Computed redesign of an antibody Fv against a stress-response A/B barrel domain-containing protein

The target is a stress-response A/B barrel domain-containing protein from Rubrobacteraceae, and the sequence used here may be one domain of it.

Target sequence: MVDHLVLFTVKGDARAEDVEDLLASLQGLKKEIPDVIDLSVGENFSERAQGYTHGLFARFRTVDDLRSYISHPEHLAVVEKLDALTTGRLVVDYDHEL

Starting antibody Fv, with residues numbered sequentially along each chain: VH: EVQLQESGPGLAKPSQTLSLTCSVTGSSITRGAWNWIRKFPGNKLEYMGYIRSGGITYYNPSLKSQISITRDTSKNHYYLQLNSVTTEDTATYYCARWLFYRRSFYVWGTGTTVTVSS VL: DIVLTQSPASLPVSLGQRATISCRASKSLLLDGNNILHWYQQKPGQPPKPLIYLASYLESGVPARFSGSGSGTDFTLNIHPVEEEDAATYYCQHFLEGQVTFGGGTKLEIK

Backbone model:
Amino acid sequence: MVDHLVLFTVKGDARAEDVEDLLASLQGLKKEIPDVIDLSVGENFSERAQGYTHGLFARFRTVDDLRSYISHPEHLAVVEKLDALTTGRLVVDYDHEL
Amino acid sequence: EVQLQESGPGLAKPSQTLSLTCSVTGSSITRGAWNWIRKFPGNKLEYMGYIRSGGITYYNPSLKSQISITRDTSKNHYYLQLNSVTTEDTATYYCARWLFYRRSFYVWGTGTTVTVSS
Amino acid sequence: DIVLTQSPASLPVSLGQRATISCRASKSLLLDGNNILHWYQQKPGQPPKPLIYLASYLESGVPARFSGSGSGTDFTLNIHPVEEEDAATYYCQHFLEGQVTFGGGTKLEIK
């Protein structure tokens, strides 16, 4: 199993409506991309956020499935929204046997 | 567009339980935090608490022994119960949507006024 | 706990003048580079309306005559020029660890 963790920071001037659309689009990738075993996205409520406003979790069977997801047309379309609304992101990918 | 609408009895007697409903349209209450705030006759605002994803609640410590916030996700409604009310609970009650990443209220309901009197 | 002190409680102002509303916090509201302080406008018979978030960002549809400033413990809402429709009560708000705090409000009145 491969887990894909993404922390991102929404721009201070981003409209709330546009952020809601981004989160809905990210959540929708679970249905649109068959390789996604599970996916969740949400607002960061931690006091130790270090400026990250949101987090995304996704799970895949293999690294190749993750690579296919990254290049998938549906994912690339959502990345355009993400890039327009955020100042940066941090990615962690790791293997496990859960 | 997200809209919130409060409903309640308008009038309650001391010692009764006050029950209010917030009806939400334009967004699912399964995401984010959904709040109750009240405004007293002197225009002072008091935060009462929220319910968030997973049914997790937070209550203002000053209300902890009286307050209960619940939800019905199938109706997209959430509720306030305030036990053992007194005349000091006379207020306009608002529901409001919280955005964690701003730590602020994005949209408020229209409010419902409750008068507690003998 | 954090206390928010607004001043003045009542602010009479003439049309076209500048209104300045203060919110002072009992400790710094700076968190991860952001001042966690917000302003709401409540007109008579209406619910509170978001006005400014994170000290200085205008909400969608808020006129440019509104501005927010300040950092740490001292914050200001400015309205210039004041128009008739600005008659309202203004509240500041902060959040920390589940606790929401409101200022006591400032009633803006047109002379």

Every structure described here is a model, and every effect on binding is a computed judgement, drawn from how a structure prediction model rated the interface; nothing was measured.

The first variant carries heavy-chain R102M. In the starting design, heavy-chain Arg102 sits in CDR-H3, where its side chain hydrogen-bonds to the backbone of the target's Ala14. Predicted binding is reduced, and the starting design remains the current lead. Met102 makes no lasting contact with the target. Elsewhere, the heavy-chain Tyr101 backbone loses its hydrogen bond to target Glu43, and light-chain Tyr57 comes away from target Gly12 and Asp13, while heavy-chain Ser27 gains a hydrogen bond to target Glu20. The likely reason is that methionine, uncharged and without a polar group to offer, cannot replace arginine's hydrogen bond.

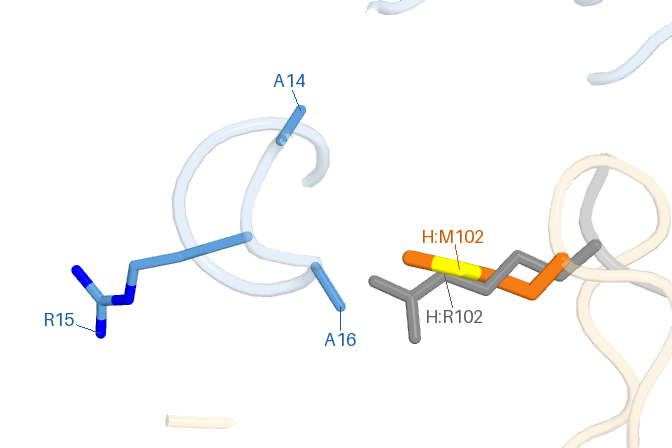
Heavy-chain R102M with target residues Ala14, Arg15 and Ala16; the old side chain is gray, the new one orange and the target's residues blue. Only one of the repeated predictions is pictured each time, with dashes for its possible hydrogen bonds; the discussion ignores those that don't recur across predictions.

Next comes heavy-chain R97K/R102Y, again on the starting design. Both positions lie in CDR-H3: Arg97 forms a salt bridge with target Glu20, and Arg102 makes the hydrogen bond to the Ala14 backbone already described. The pair is predicted to be strongly deleterious, so the lead does not change. The model no longer places the antibody on the target with any confidence, which leaves no new contacts to interpret. Lysine keeps the positive charge at 97, whereas tyrosine removes it at 102, so the second edit may be the more damaging, but the two are not separated here.

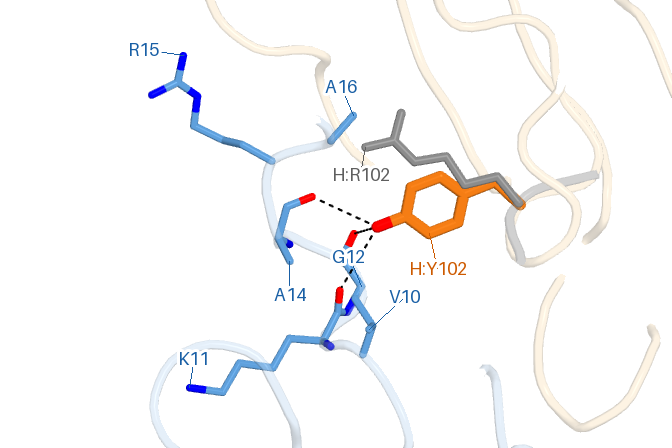
Heavy-chain R102Y with target residues Val10, Lys11, Gly12, Ala14, Arg15 and Ala16.

The light chain is edited next, with N34R/E97N. Asn34, in CDR-L1, has no lasting contact with the target, and Glu97, in CDR-L3, only grazes target Glu47. In silico, this variant outperforms the starting design and becomes the current lead, so both edits are carried forward. Arg34 now hydrogen-bonds to the backbone of target Val10, and light-chain Asp32 settles against target Gly51. Asn97 still does no more than graze Glu47. The longer, polar arginine probably helps by reaching a part of the target that asparagine could not, though removing a negative charge beside Glu47 may also contribute, and no variant tells the two apart.

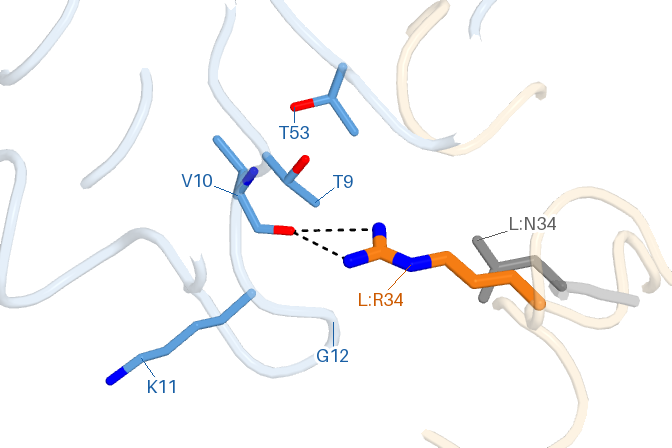
Light-chain N34R with target residues Thr9, Val10, Lys11, Gly12 and Thr53.

The following variant joins heavy-chain F100K to light-chain R34Y. Phe100, in CDR-H3, lies against target Glu43 and Phe45, and its backbone hydrogen-bonds to Glu43. Arg34 is the residue just introduced, holding the Val10 backbone. The modelled interface deteriorates badly, and the lead stands. With the antibody's placement now uncertain, the new side chains cannot be assigned contacts. Lysine lacks the aromatic surface that Phe100 lays against Phe45, which may explain part of the loss; how much belongs to R34Y is unknown.

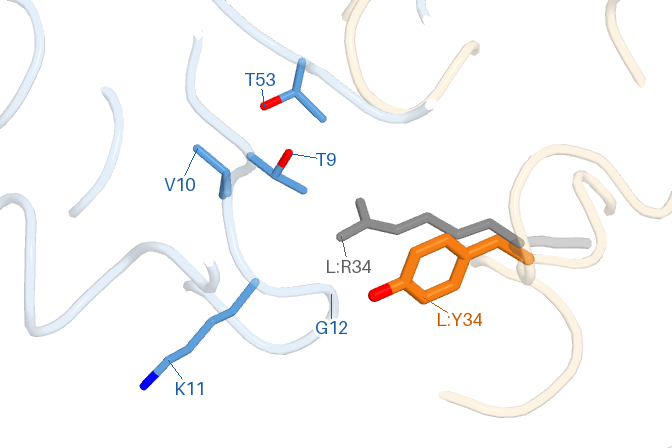
Light-chain R34Y, laid onto the earlier design's pose, with target residues Thr9, Val10, Lys11, Gly12 and Thr53.

Heavy-chain R52E is then combined with light-chain D32F. Arg52, in CDR-H2, rests against target Phe45. Asp32, in CDR-L1, lies against target Gln50 and Gly51 and hydrogen-bonds to the backbone of both. This combination is predicted to weaken binding severely, and it is not kept. Once more the model gives no trustworthy placement. Phenylalanine's side chain cannot form the hydrogen bonds that aspartate makes, a plausible cause, but the charge reversal at 52 was made at the same time and could matter as much.

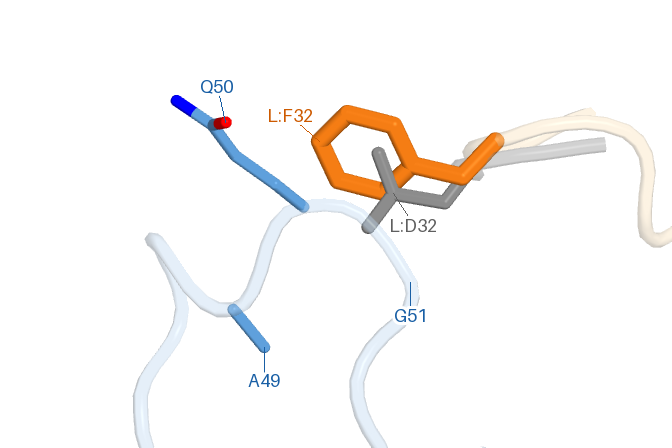
Light-chain D32F with target residues Ala49, Gln50 and Gly51.

Heavy-chain R97I with light-chain L96A returns to the Arg97 salt bridge with target Glu20. Leu96, in CDR-L3, has only a marginal contact with target Glu47. Predicted binding is essentially unchanged, so the lead is retained. Ile97 has no lasting contact with the target, as expected for a side chain without charge, and Ala96 stays at the margin of Glu47. The salt bridge may therefore be worth little in this setting, unless L96A makes up for its loss; the contacts do not settle the question.

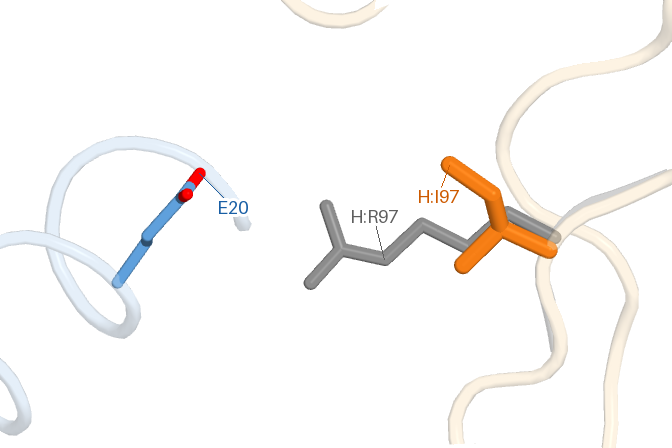
Heavy-chain R97I with target residue Glu20.

Light-chain G98Y is tested alone. Gly98, in CDR-L3, is another residue at the fringe of the interface, close to target Glu47 without a firm contact. The variant underperforms the current lead in silico and is set aside. Tyr98 has the same slight contact with Glu47 as glycine did, so the contacts give no reason for the drop.

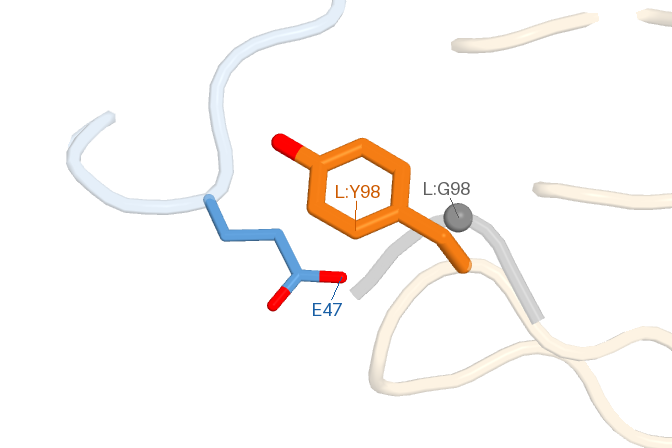
Light-chain G98Y with target residue Glu47.

Another single edit, heavy-chain Y106R, falls at the end of CDR-H3 that faces the target's Ala16 and Glu17. Tyr106 lies against Ala16 and hydrogen-bonds to Glu17. The change is predicted to be neutral, and the lead keeps its tyrosine. Arg106 still covers Ala16 and now forms salt bridges with both Glu17 and Glu20. Opposite charges suit each other here, but what arginine gains may be offset by the loss of tyrosine's aromatic ring and hydrogen bond.

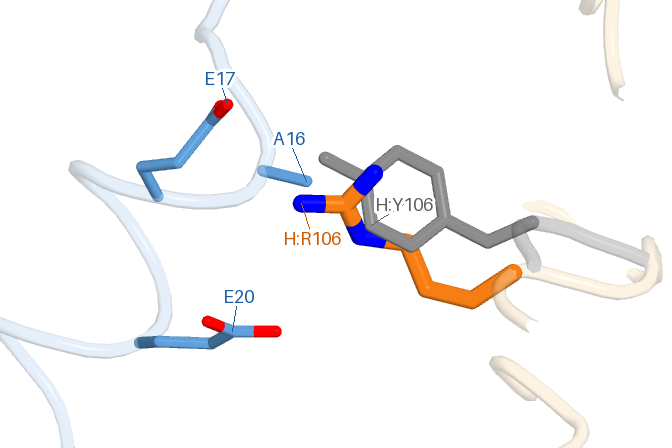
Heavy-chain Y106R with target residues Ala16, Glu17 and Glu20.

Heavy-chain L99R also places an arginine in CDR-H3. Leu99 makes only light contact with target Ala16 and Glu43. Predicted binding falls sharply, and the lead is unchanged. Arg99 does form a salt bridge with Glu20, but heavy-chain Arg97 loses its own to the same residue, and Tyr106 gives up both Ala16 and Glu17. It seems that the new charge displaces existing contacts instead of adding to them.

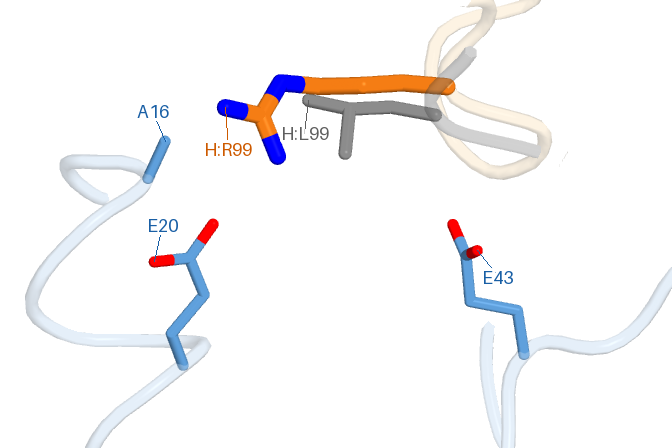
Heavy-chain L99R with target residues Ala16, Glu20 and Glu43.

Heavy-chain Y58N/Y106R brings back the arginine at 106 with a second edit. Tyr58, in CDR-H2, has no lasting contact with the target, while Tyr106 has the Ala16 and Glu17 contacts described above. The pair is predicted to strengthen binding, and both edits join the lead. Arg106 again lies against Ala16 and pairs with Glu17 and Glu20, and heavy-chain Arg102 now also lies against Ala16. Because Y106R alone was neutral on the same lead, Y58N appears to contribute, either by itself or in combination. Asn58 does not touch the target steadily, so the contacts do not show how.

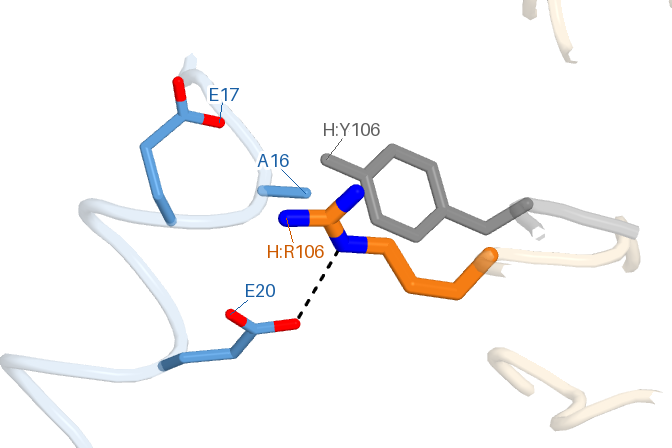
Heavy-chain Y106R with target residues Ala16, Glu17 and Glu20.

At light-chain position 98, G98R now tries a charged side chain where glycine has its marginal contact with target Glu47. The result is no real change in predicted binding, and glycine stays. Arg98 remains at the edge of Glu47 without forming a salt bridge, which may be why its favorable charge brings no benefit. Since arginine is also large, bulk alone does not account for the poorer result with tyrosine.

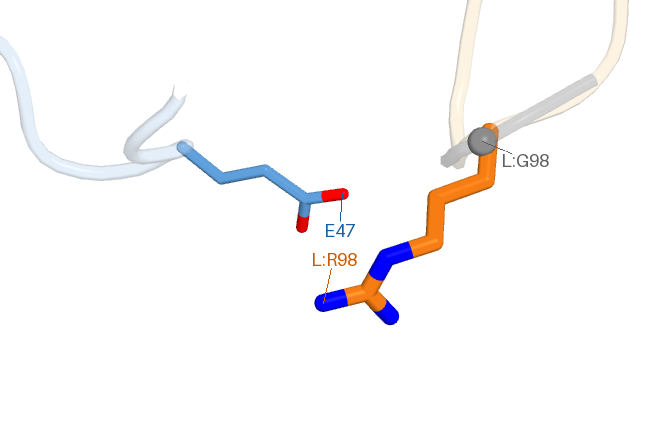
Light-chain G98R with target residue Glu47.

Heavy-chain Y101K/R102M alters two neighbors in CDR-H3. Tyr101 lies against target Val10, Val19, Glu43, Thr53 and His54, and its backbone hydrogen-bonds to Glu43. Arg102 hydrogen-bonds to the Ala14 backbone and lies against Ala16. The modelled interface is hit hard, and neither edit is kept. The antibody's position becomes too uncertain for contacts to be read. R102M alone had a smaller cost on the starting design, so Y101K probably adds to the damage, perhaps because lysine lacks an aromatic ring to cover this patch.

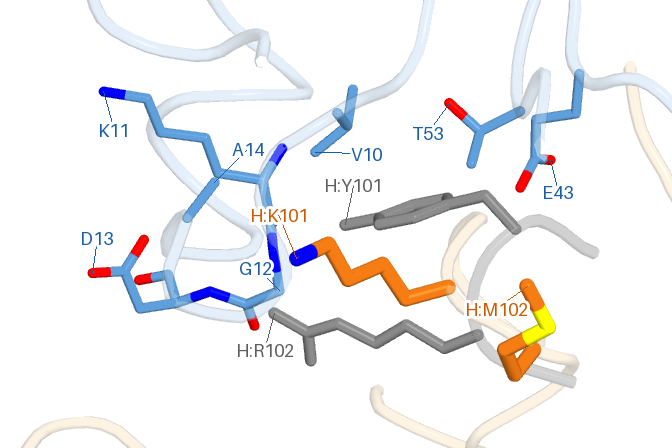
Heavy-chain Y101K/R102M, laid onto the earlier design's pose, with target residues Val10, Lys11, Gly12, Asp13, Ala14, Glu43 and Thr53.

Heavy-chain R106Y with light-chain R34Q revisits two positions already changed in the lead. Arg106 lies against target Ala16 and pairs with Glu17 and Glu20; Arg34 hydrogen-bonds to the Val10 backbone. Together the edits are predicted to be deleterious, and both arginines remain. Tyr106 keeps Ala16 but loses the salt bridges, and Gln34 makes only slight contact with target Gly12. Heavy-chain Arg102 also leaves Ala16, and light-chain Ser60 loses a hydrogen bond to Glu17. Replacing two positive charges with neutral side chains probably costs the interface, though the share of each edit is not resolved.

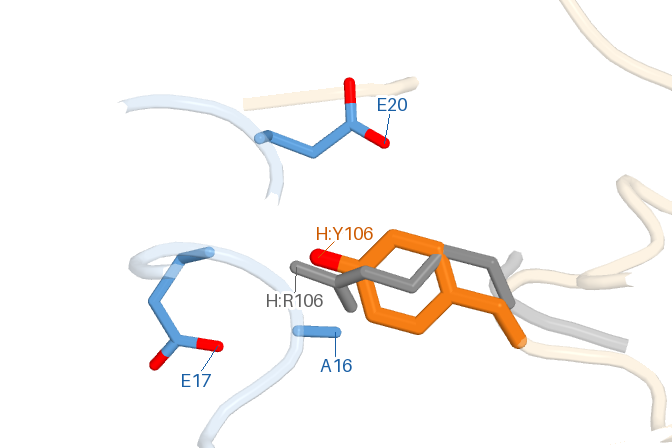
Heavy-chain R106Y with target residues Ala16, Glu17 and Glu20.

Heavy-chain Y101V is paired with light-chain S60N. Tyr101 covers the same broad patch from Val10 to His54, and Ser60, in CDR-L2, hydrogen-bonds to target Arg15 and Glu17. Predicted binding drops steeply, so the lead holds. No reliable arrangement of the two proteins emerges. Valine is hydrophobic but much smaller than tyrosine and has no ring, so it probably leaves much of the patch uncovered; S60N may contribute too.

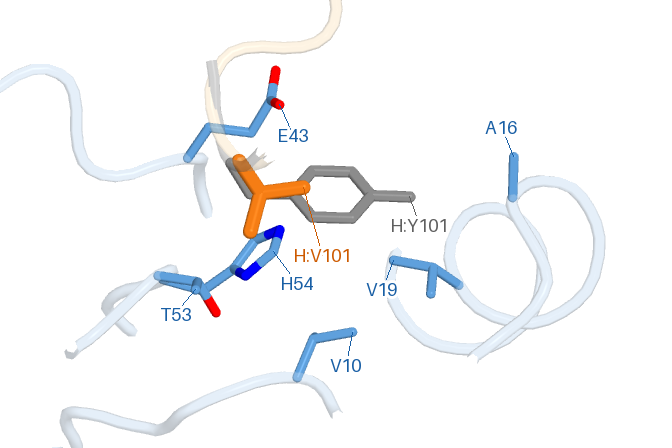
Heavy-chain Y101V, laid onto the earlier design's pose, with target residues Val10, Ala16, Val19, Glu43, Thr53 and His54.

Heavy-chain W98L is made alone. Trp98, in CDR-H3, only brushes target Glu43. The modelled interface improves, and the edit is added to the lead. Leu98 itself has no lasting contact with the target. Around it, heavy-chain Arg103 moves against target Glu47, and the light-chain Asn97 backbone gains a hydrogen bond to that same residue. In exchange, Arg102 leaves Ala16, Arg106 loses its salt bridge with Glu20 but keeps the one with Glu17, and light-chain Tyr53 loses a hydrogen bond to the Ala14 backbone. The benefit thus looks indirect, perhaps because a smaller side chain lets its neighbors resettle.

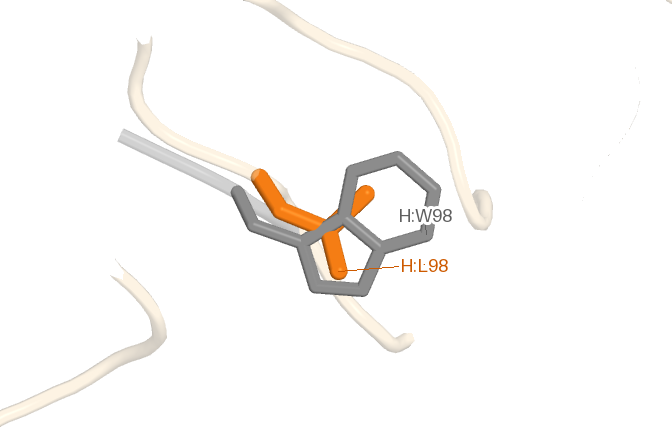
Heavy-chain W98L; no target residue is close enough to be drawn.

Heavy-chain R97I returns, this time with light-chain Y57N. Arg97 pairs with target Glu20, and Tyr57, in CDR-L2, lies against target Gly12 and Asp13. This variant is predicted to bind far less well than the current lead, and neither edit is adopted. Ile97 finds no steady partner, and Asn57 retains only a trace of contact with Gly12 and Asp13, although the light-chain Gly98 backbone gains a hydrogen bond to Glu47. R97I was tolerated earlier beside L96A, which points to the loss of tyrosine's larger aromatic surface at 57. The lead has changed since then, however, so a greater need for Arg97 cannot be excluded.

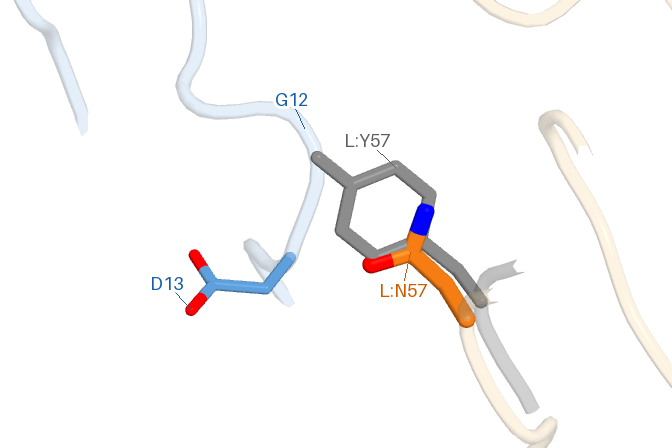
Light-chain Y57N with target residues Gly12 and Asp13.

The best design overall is therefore the lead that gained W98L. It carries heavy-chain Y58N, W98L and Y106R with light-chain N34R and E97N, and its predicted binding is far better than that of the starting design.

Best design: VH: EVQLQESGPGLAKPSQTLSLTCSVTGSSITRGAWNWIRKFPGNKLEYMGYIRSGGITNYNPSLKSQISITRDTSKNHYYLQLNSVTTEDTATYYCARLLFYRRSFRVWGTGTTVTVSS VL: DIVLTQSPASLPVSLGQRATISCRASKSLLLDGRNILHWYQQKPGQPPKPLIYLASYLESGVPARFSGSGSGTDFTLNIHPVEEEDAATYYCQHFLNGQVTFGGGTKLEIK

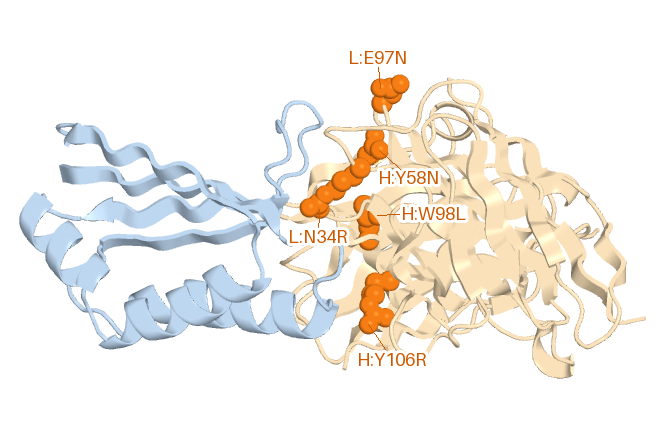
The whole complex, with the target in pale blue, the binder in pale orange and the side chains that differ from the start as orange spheres.

Taken together, the predictions favor a binder that places aromatic side chains over the target's mixed surface and positive ones beside its glutamates. Heavy-chain CDR-H3 carries most of this. At 101, a tyrosine covers Val10, Val19, Glu43, Thr53 and His54, and both variants that replace it, with lysine or valine, fare very badly, though each has a second edit. Phe100 appears to do a similar job against Glu43 and Phe45, on the evidence of one paired variant. At 102, arginine is the side chain to keep: methionine alone is predicted to weaken binding, and no variant without this arginine does well.

Positive charge needs the right position. Arginine at 106 meets Glu17, but it is neutral alone and improves the prediction only together with Y58N. Arg103 pairs with Glu47 in the best design, though it was never varied. Arginine at 99 is strongly unfavorable even with a salt bridge to Glu20. The importance of Arg97 remains open, since its loss is neutral in one pairing and accompanies a steep drop in another.

On the light chain, the predictions favor a long, polar arginine at 34 to reach the Val10 backbone, aspartate at 32 for Gln50 and Gly51, and tyrosine at 57 over Gly12 and Asp13, although all three rest on paired edits. At 98, glycine can become arginine without a predicted cost, but not tyrosine. What to avoid is trimming the aromatic residues that cover the target, removing the arginine at 102, or adding a charge that displaces contacts already in place. W98L adds a subtler point: a residue with little contact of its own can still shape the interface around it. Whether any of these designs binds in reality remains unknown.